# Mutating a nanobody against a HigA family antitoxin

The target was a HigA family addiction module antitoxin from Lactiplantibacillus pentosus. The modelled site was a mostly helical surface rich in tyrosine and leucine, and the binder was a 116-residue nanobody.

Target sequence: MGKEIEYKDIIAFHPGGYIEELIAYLNITQAEFAQHVRLPTETISQIISGEASITLPMATKLADYTGISSQTWLNLQAKYDEKISEIENTSD

Starting nanobody: QLQLVESGGGLVQAGGSMRLSCAASGTDAIFATGWHRQAPGKQRELVAKIAAGETEYDDSVKGRFTISRDNTKNTVYLQMNSLKVEDTAVYYCAAKDLFLRGLDYWGQGTQVTVSS

Predicted complex (target, then binder):
Amino acid sequence: MGKEIEYKDIIAFHPGGYIEELIAYLNITQAEFAQHVRLPTETISQIISGEASITLPMATKLADYTGISSQTWLNLQAKYDEKISEIENTSD
Amino acid sequence: QLQLVESGGGLVQAGGSMRLSCAASGTDAIFATGWHRQAPGKQRELVAKIAAGETEYDDSVKGRFTISRDNTKNTVYLQMNSLKVEDTAVYYCAAKDLFLRGLDYWGQGTQVTVSS
């Protein structure tokens, strides 16, 4: 898995981890994946590292290439954001 | 519970055409789907694969078969043209789901019989 954050049994898994696994399955580079998806390579790298969130325009482009719906990508991002918020609320 | 249902098989004359369908339910995260076939007395072999936006074909079917995906129906198709008696087999679809770490799920198969 790519970017994963765990605190007190709460796991936040960034959807970039699924992108990283998909790239490995396809046996291509991040740059090649970015070209196919029609996003900048830096943007793909930032999503994989967990530094950038998947937005609707990004989700649409991911869906066009991968066949995984834009709503699925957005739901994964929302789930991550929810878990991060939950962790922040318990980290004191 | 990912389920794959193949349809479209049957009897066809050599030189004819047929389209197989592989409909998936229980997930919307399939990233790779392949059609395999198994003729009597032979091992199951990959015929065509679509993974993300990439397609691959066995040399024996190139130019005759086309794999495609309709994301709105969660369905993958195998269009088979210029069929030969040697294409007679049970055709299986297999899919990989993103959340299942690349584990293959298989359909029950559909018979394709090409008569001379």
């Amino acid at each position: 898995m790519g970017k994963e954050i765990e605190y007190k049994d709460i796991i936040a898994f960034h959807p970039g981890g699924y992108i990283e696994e998909l790239i490995a399955y396809l046996n291509i580079t991040q740059a090649e994946f970015a070209q196919h998806v029609r996003l900048p390579t830096e943007t793909i790298s930032q999503i994989i590292s967990g530094e950038a969130s998947i937005t609707l325009p990004m989700a649409t482009k991911l869906a066009d290439y991968t066949g995984i719906s834009s709503q699925t990508w957005l739901n994964l991002q929302a789930k991550y954001d929810e878990k991060i918020s939950e962790i922040e609320n318990t980290s004191d | 519970q990912l389920q794959l249902v193949e349809s479209g098989g049957g009897l066809v004359q050599a030189g004819g055409s047929m389209r197989l369908s592989c409909a998936a339910s229980g997930t919307d995260a399939i990233f790779a789907t392949g059609w395999h076939r198994q003729a009597p007395g032979k091992q199951r072999e990959l015929v065509a694969k679509i993974a993300a936006g990439e397609t691959e074909y066995d040399d024996s079917v190139k130019g005759r078969f086309t794999i495609s995906r309709d994301n709105t129906k969660n369905t993958v198709y195998l269009q088979m043209n210029s069929l030969k008696v040697e294409d007679t087999a049970v055709y299986y679809c297999a899919a990989k789901d993103l959340f299942l770490r690349g584990l293959d799920y298989w359909g029950q198969g559909t018979q394709v019989t090409v008569s001379s």

All structures and outcomes came from computational prediction, not measurement. Numbering runs sequentially along each chain. Target residues are labelled as such, and all others belong to the nanobody.

## Step 1: Phe31Val, Gly53Ala, Lys96Trp

In CDR1, Phe31 lay against target Leu22 and Tyr25. Gly53 in CDR2 shared a backbone hydrogen bond with target Tyr65, and Lys96 in CDR3 touched target Tyr25. With Phe31Val, Gly53Ala and Lys96Trp, predicted binding went down, so the starting sequence remained the working design.

Val31 exchanged target Tyr25 for Ile68, Ala53 touched target Tyr65 without the bond, and Trp96 stayed on target Tyr25. Losing the phenyl ring or the bond may have been responsible.

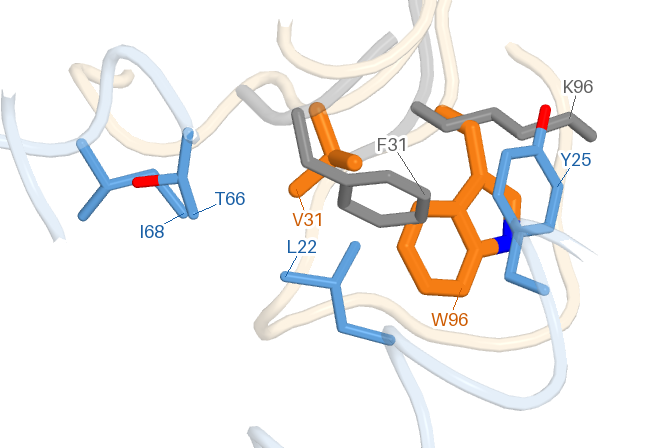
Phe31Val and Lys96Trp, old side chains in gray and new in orange, with target Leu22, Tyr25, Thr66 and Ile68 in blue. In every panel, a dashed line is a polar contact in that particular model; some don't hold up in repeat predictions, and the text doesn't count them.

## Step 2: Ala29Ile, Ala52Gly

Ala29 in CDR1 grazed target Ile68, while Ala52 in CDR2 rested on target Leu26 and Tyr65. With Ala29Ile and Ala52Gly, the nanobody was predicted to bind less tightly. It could not be placed reliably, so no contacts explained the loss.

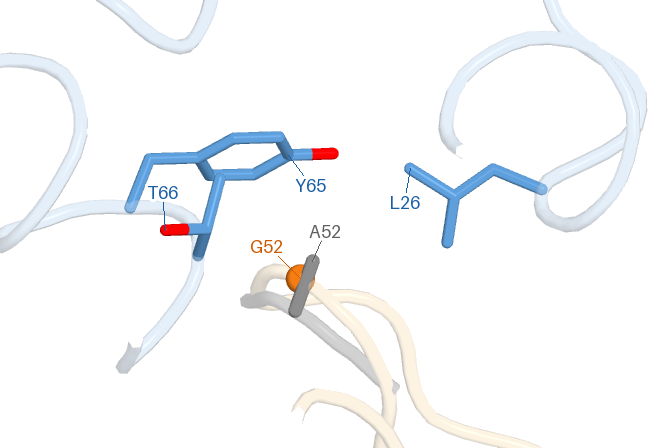
Ala52Gly with target Leu26, Tyr65 and Thr66.

## Step 3: Phe31Asn, Glu54Asp, Phe99Tyr

Phe31 contacted target Leu22 and Tyr25, Glu54 in CDR2 hydrogen-bonded to target Tyr65, and Phe99 in CDR3 met target Tyr18 and Leu76. Against the working design, Phe31Asn, Glu54Asp and Phe99Tyr lost heavily on predicted binding. The pose was uncertain, though adding polar groups at two hydrophobic contacts was a plausible cause.

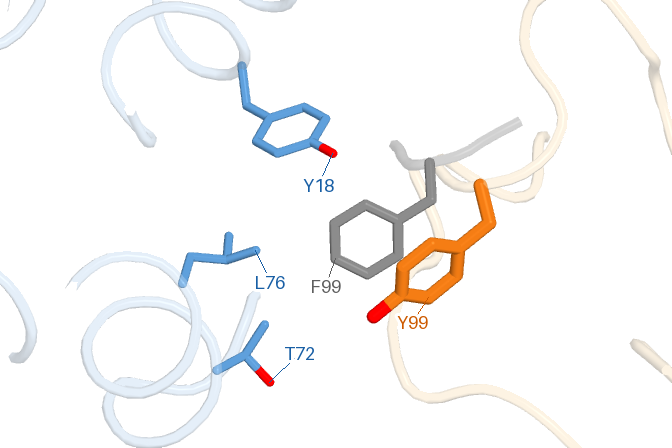
Phe99Tyr, laid onto the earlier design's pose, with target Tyr18, Thr72 and Leu76.

## Step 4: Gly53Ser, Lys96Arg

Gly53 held target Tyr65 through the backbone alone, and Lys96 lay against target Tyr25. Compared with the working design, Gly53Ser with Lys96Arg was computed to bind more strongly, and it became the new working design.

Ser53 kept the backbone bond, added another hydrogen bond to the backbone of target Tyr65 and packed against that residue. Arg96 stayed on target Tyr25, and Phe31 gained target Ile68. Serine's small hydroxyl probably suited the exposed backbone, although neither mutation was tested alone.

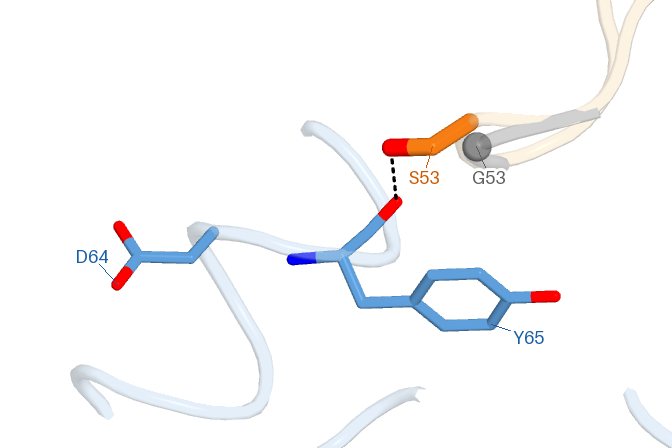
Gly53Ser with target Asp64 and Tyr65.

## Step 5: Thr55Ile, Leu98Met

Thr55 in CDR2 made no stable contact, whereas Leu98 in CDR3 sat among target Tyr18, Ile68 and Trp73. The predicted affinity with Thr55Ile and Leu98Met roughly equalled that of the working design, and neither was kept. Ile55 found no partner and Met98 met the same residues, consistent with a conservative hydrophobic exchange.

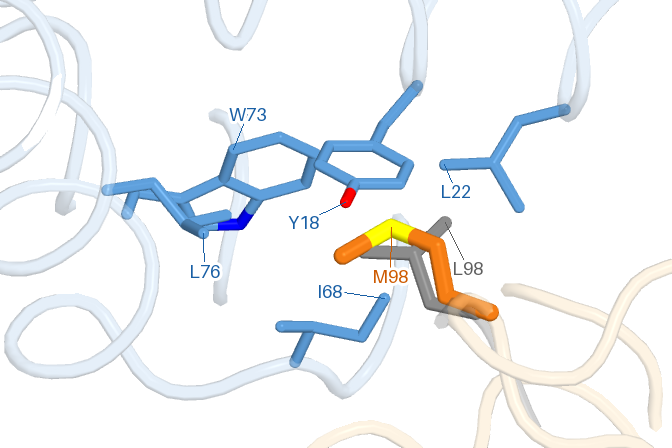
Leu98Met with target Tyr18, Leu22, Ile68, Trp73 and Leu76.

## Step 6: Leu98Met, Arg101Gly, Gly102Leu

Within CDR3, Leu98 occupied its hydrophobic patch, Arg101 formed a salt bridge with target Glu21, and Gly102 had no lasting contact. With Leu98Met, Arg101Gly and Gly102Leu, modelled binding fell.

Met98 kept leucine's partners and Ser53 gained a hydrogen bond to the backbone of target Asp64, but neither Gly101 nor Leu102 engaged the target. The missing charge pair was the likeliest cost.

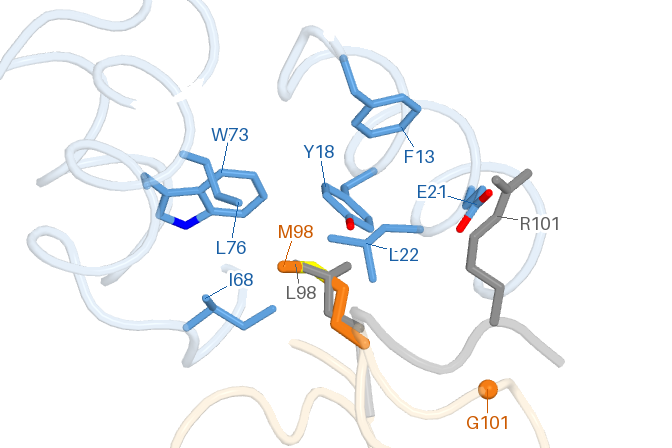
Leu98Met and Arg101Gly with target residues including Tyr18, Glu21, Ile68 and Trp73.

## Step 7: Ala51Val, Thr55Ile

Ala51 in CDR2 only brushed target Tyr25 and Leu26, and Thr55 had no regular partner. With Ala51Val and Thr55Ile, the nanobody was expected to bind less tightly.

Val51 pressed against both target residues and Ser53 bonded to target Asp64, but Ala32 in CDR1 lost target Tyr25. Ile55 remained unengaged. The branched valine may have displaced neighbouring packing.

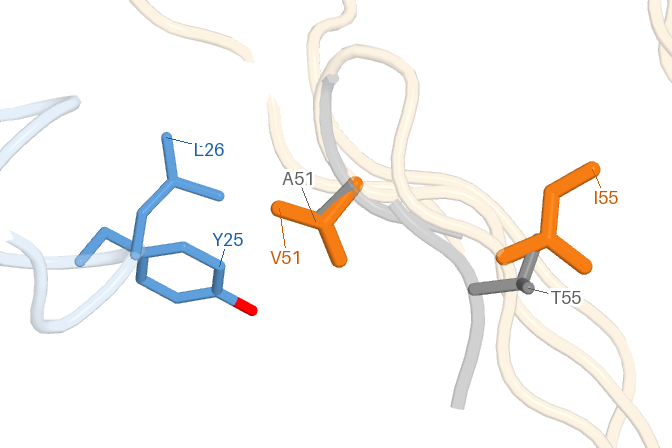
Ala51Val and Thr55Ile with target Tyr25 and Leu26.

## Step 8: Ala51Val, Arg101Gly

Ala51 skimmed target Tyr25 and Leu26, while Arg101 paired with target Glu21. Against the working design, Ala51Val with Arg101Gly lost on computed binding. Val51 again made fuller contact, but Gly101 gave up the salt bridge. Either could have contributed.

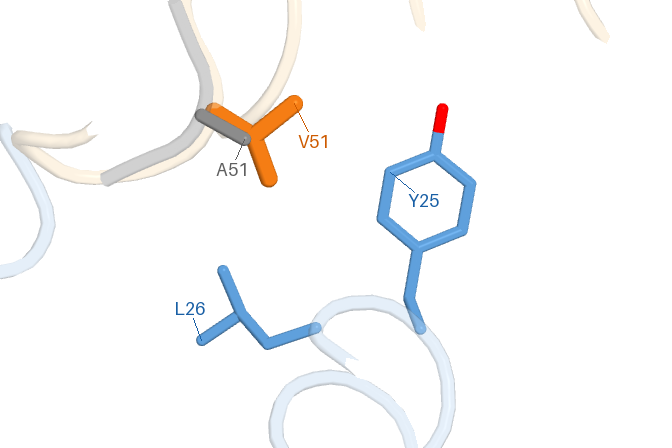
Ala51Val with target Tyr25 and Leu26.

## Step 9: Ile30Thr, Phe99Leu

Ile30 in CDR1 lightly touched target Ile68, and Phe99 spanned target Tyr18, Thr72 and Leu76. Relative to the working design, predicted binding with Ile30Thr and Phe99Leu was weaker. Thr30 stayed marginal and Leu99 retained only target Tyr18, suggesting that leucine covered less of the patch in this setting.

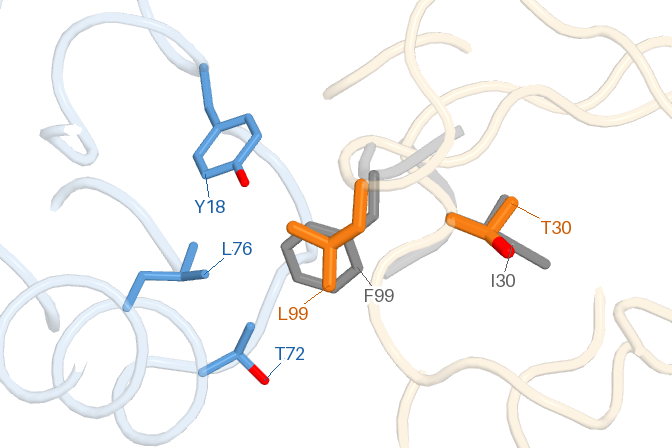
Phe99Leu and Ile30Thr with target Tyr18, Thr72 and Leu76.

## Step 10: Ser53Gly, Arg101Ser

Ser53 was hydrogen-bonded to target Tyr65, and Arg101 was paired with target Glu21. The modelled affinity with Ser53Gly and Arg101Ser trailed that of the working design.

Gly53 kept only the backbone bond, and Ser101 scarcely reached target Glu21. A new hydrogen bond from Glu54 to target His36 apparently did not compensate.

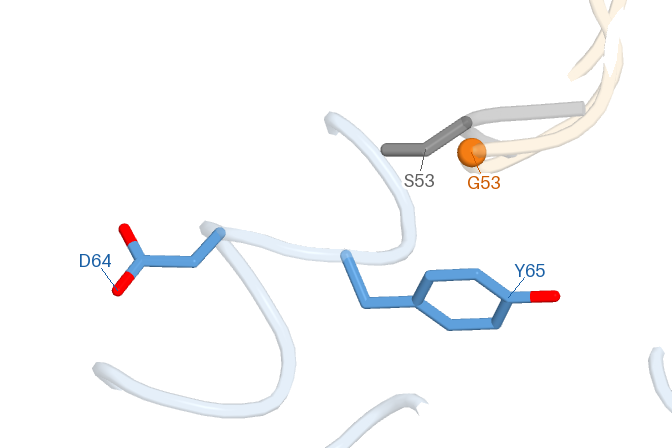
Ser53Gly with target Asp64 and Tyr65.

## Step 11: Ser53Leu, Leu98Trp

Ser53 lay against target Tyr65, and Leu98 against target Tyr18, Ile68 and Trp73. With Ser53Leu and Leu98Trp, predicted binding dropped sharply. No dependable pose emerged, so crowding by the larger side chains remained a guess.

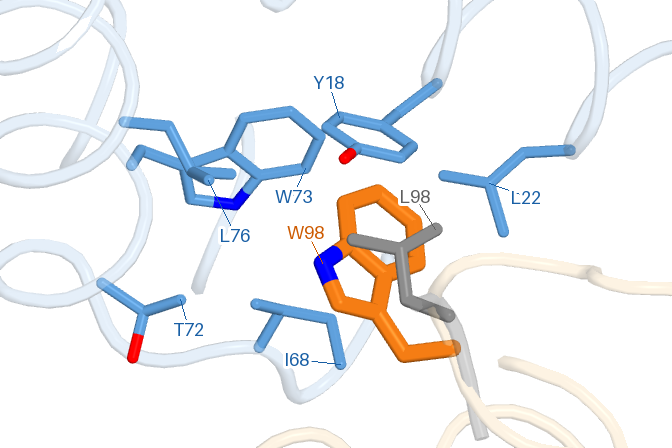
Leu98Trp with target residues including Tyr18, Ile68 and Trp73.

## Step 12: Ser53Gly, Arg101Gly

Ser53 and Arg101 provided polar links to target Tyr65 and Glu21, respectively. With Ser53Gly and Arg101Gly, the nanobody was computed to bind less tightly. The backbone bond survived, but serine's additional contacts and the salt bridge vanished, probably at a cost similar in kind to that in step 10.

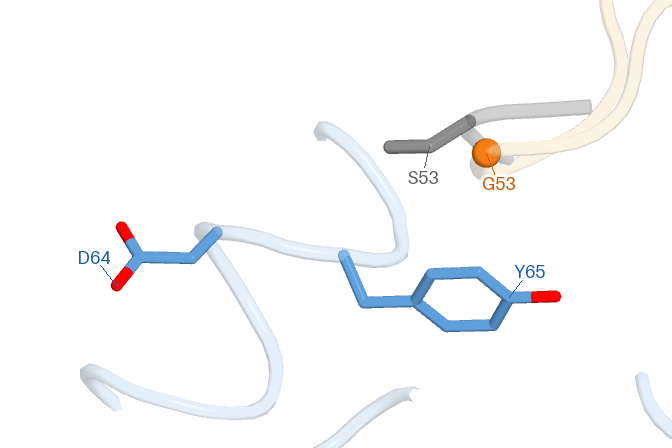
Ser53Gly with target Asp64 and Tyr65.

## Step 13: Ala29Pro, Ala52Phe

Ala29 just reached target Ile68, and Ala52 fitted against target Leu26 and Tyr65. Against the working design, Ala29Pro with Ala52Phe lost by a wide margin on predicted binding.

Pro29 settled on target Ile68, Phe52 added target Leu22 and Thr66, and Leu98 gained target Leu22. However, Ser53 lost its backbone-to-backbone bond, Asp28 in CDR1 lost its hydrogen bond to target Thr72, and Phe31 left target Ile68. The bulky ring or rigid proline may have shifted the loops.

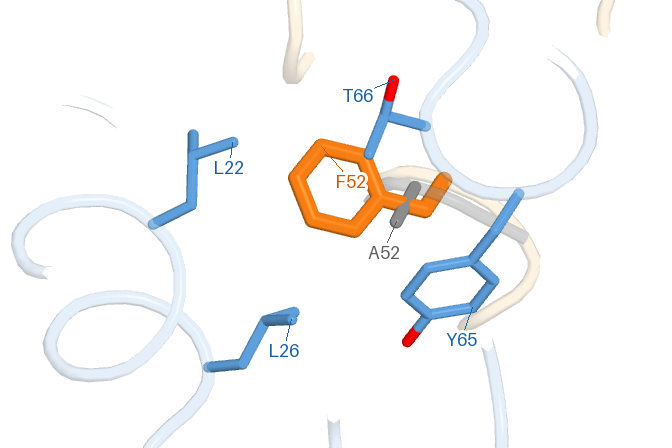
Ala52Phe with target Leu22, Leu26, Tyr65 and Thr66.

## Step 14: Glu56Asp, Leu98Met, Gly102Leu

Glu56 in CDR2 and Gly102 lacked stable contacts, while Leu98 touched target Tyr18, Ile68 and Trp73. Compared with the working design, Glu56Asp, Leu98Met and Gly102Leu gave stronger predicted binding, and all three were carried forward.

Met98 added target Leu76, which Phe99 released. Phe31 gained target Leu26 and Thr66, and Leu100 met target Glu21. Asp56 and Leu102 had no consistent partners, so the benefit may have come from a subtle reseating of the interface. Unlike the variant in step 6, this one retained Arg101, but it also differed at position 56.

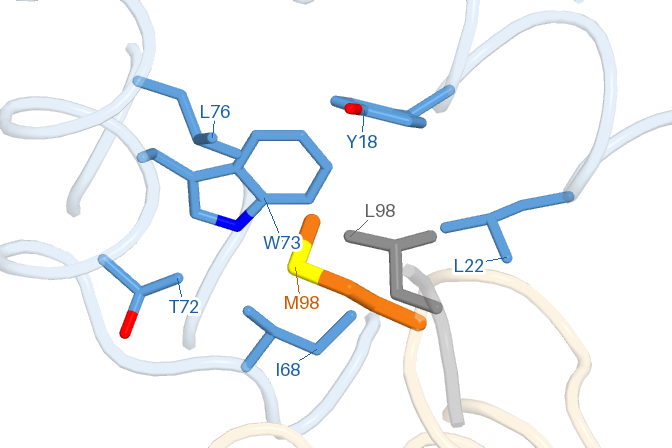
Leu98Met with target residues including Tyr18, Ile68, Trp73 and Leu76.

## Step 15: Arg101Gly, Leu103Glu

In the new working design, neither Arg101 nor Leu103 in CDR3 touched the target consistently. The predicted affinity with Arg101Gly and Leu103Glu fell far short of the working design's.

Neither replacement engaged the target, so direct contacts did not explain the result. Phe31 lost target Leu26 and Thr66, and target Leu76 passed from Met98 back to Phe99, perhaps reflecting an altered CDR3 shape.

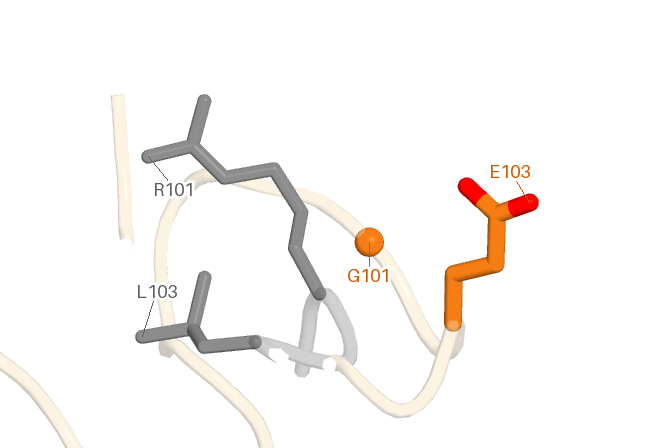
Arg101Gly and Leu103Glu, with no target residue close enough to draw.

## Step 16: Ala51Val, Phe99Leu

Ala51 grazed target Tyr25 and Leu26, and Phe99 rested on target Tyr18. With Ala51Val and Phe99Leu, computed binding went down steeply.

Val51 packed more fully, Leu99 took target Leu76 from Met98, and Arg101 regained its salt bridge. Phe31, however, lost target Leu26 and Thr66. Valine may again have interfered with CDR1 packing.

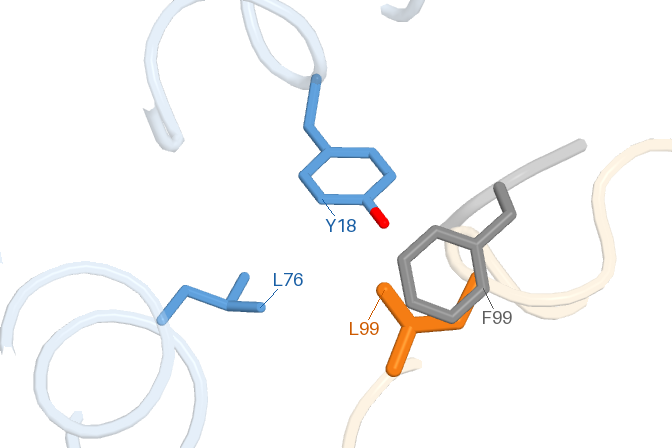
Phe99Leu with target Tyr18 and Leu76.

## Step 17: Phe99Leu, Asp104Glu

Phe99 contacted target Tyr18, and Asp104 in CDR3 had no lasting partner. With Phe99Leu and Asp104Glu, the nanobody was predicted to bind more tightly, and both joined the working design.

Leu99 reached target Tyr18 and Leu76, Met98 traded target Leu76 for Leu22, and Arg101 paired with target Glu21 again. Glu104 stayed unengaged, Asp28 lost target Thr72, and Glu54 stopped packing against target Tyr65. Unlike in step 16, Phe31 kept its contacts, which may explain the difference. Phe99Leu had appeared in two losing variants, so its value probably depended on context.

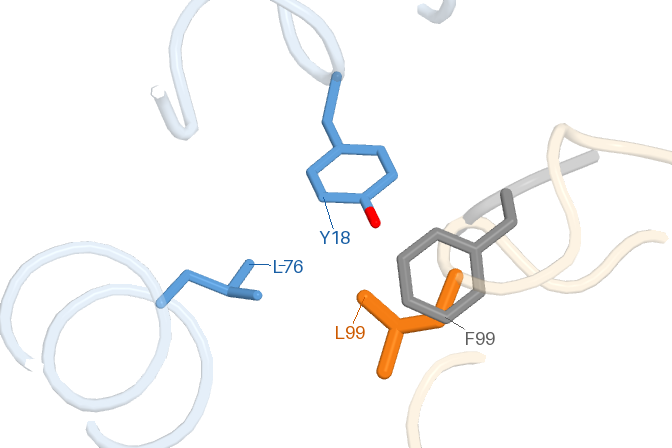
Phe99Leu with target Tyr18 and Leu76.

## Step 18: Ala52Leu, Leu99Met, Arg101Trp

Ala52 met target Leu26 and Tyr65, Leu99 met target Tyr18 and Leu76, and Arg101 bridged to target Glu21. Against the working design, Ala52Leu, Leu99Met and Arg101Trp lost heavily on modelled binding.

Leu52 added target Thr66, Met99 kept the same partners, and Trp101 touched target Tyr18 and Glu21 without a charge pair. Asp28 regained its bond, but Phe31 lost target Leu26 and Thr66, and Leu102 lost a contact it had by then formed with target Leu22. Bulk at position 52 and the missing charge were both plausible causes.

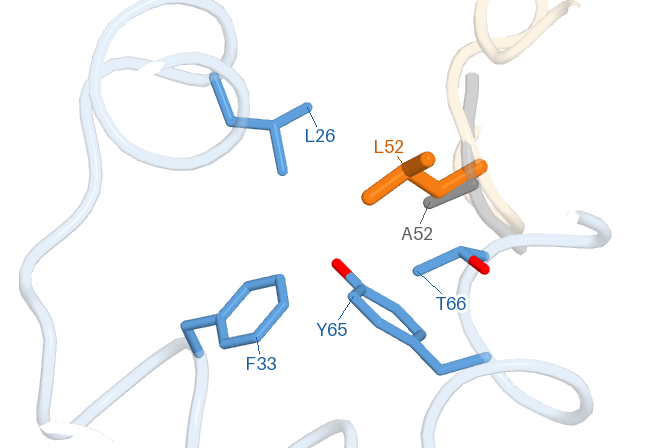
Ala52Leu with target Leu26, Phe33, Tyr65 and Thr66.

## Step 19: Glu54Asp, Arg101Gly, Leu102Glu

Glu54 brushed target His36 and Tyr65, Arg101 paired with target Glu21, and Leu102 lay across target Glu21, Leu22 and Tyr25. The expected affinity with Glu54Asp, Arg101Gly and Leu102Glu trailed far behind that of the working design.

Asp54 stayed marginal, Gly101 and Glu102 disengaged, and Phe31 lost target Leu26 and Thr66, although Asp28 gained hydrogen bonds to target Ser69. Removing a positive charge and placing a negative one near target Glu21 probably cost both attraction and hydrophobic packing.

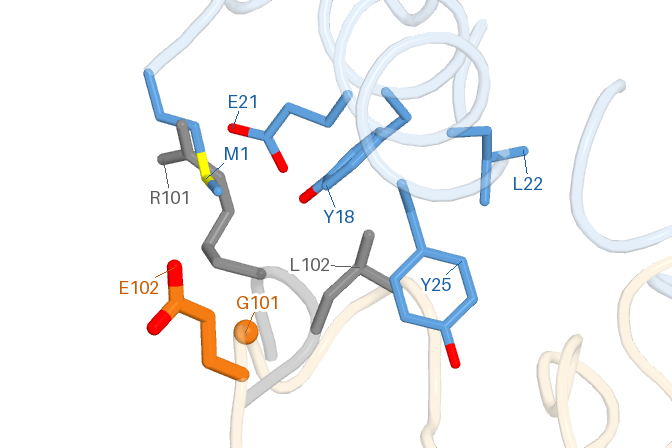
Leu102Glu and Arg101Gly with target residues including Glu21, Leu22 and Tyr25.

## The final design and what the predictions favored

The best design came from step 17 and carried Gly53Ser, Glu56Asp, Lys96Arg, Leu98Met, Phe99Leu, Gly102Leu and Asp104Glu. Its interface was modelled with confidence, and its predicted binding was far stronger than at the start.

Final nanobody: QLQLVESGGGLVQAGGSMRLSCAASGTDAIFATGWHRQAPGKQRELVAKIAASETDYDDSVKGRFTISRDNTKNTVYLQMNSLKVEDTAVYYCAARDMLLRLLEYWGQGTQVTVSS

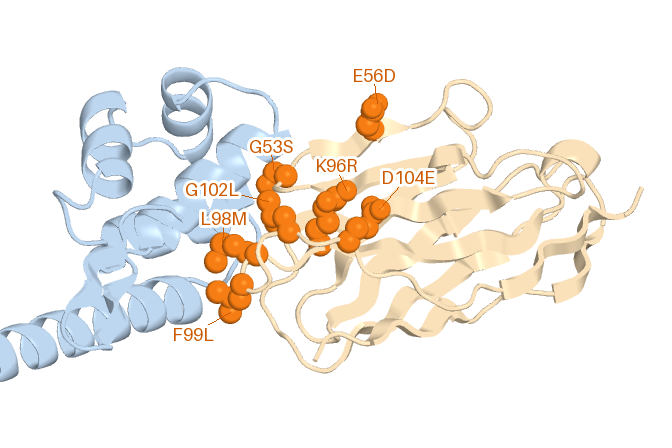
The final complex, with the target in pale blue, the nanobody in pale orange and side chains that differ from the start as orange spheres.

The predictions favored a closely fitted hydrophobic interface. The aromatic Phe31 covered target Leu22, Tyr25, Leu26, Thr66 and Ile68, while Ala32 and Arg96 also met target Tyr25. Medium-sized nonpolar side chains at 98, 99 and 102 extended the packing over target Tyr18, Leu22, Trp73 and Leu76. The preferred polar anchors were a small hydrogen-bonding serine at 53, against the backbone of target Tyr65, and a positive arginine at 101, opposite target Glu21.

Because mutations always came in groups, individual preferences remained inferences. With that limit, the predictions favored keeping alanine at 51 and 52, and avoiding small or polar residues at 31, extra bulk at 53 and 98, replacement of Arg101, and acidic residues at 102 and 103. Added contacts generally did not pay when they came at the expense of CDR1 packing.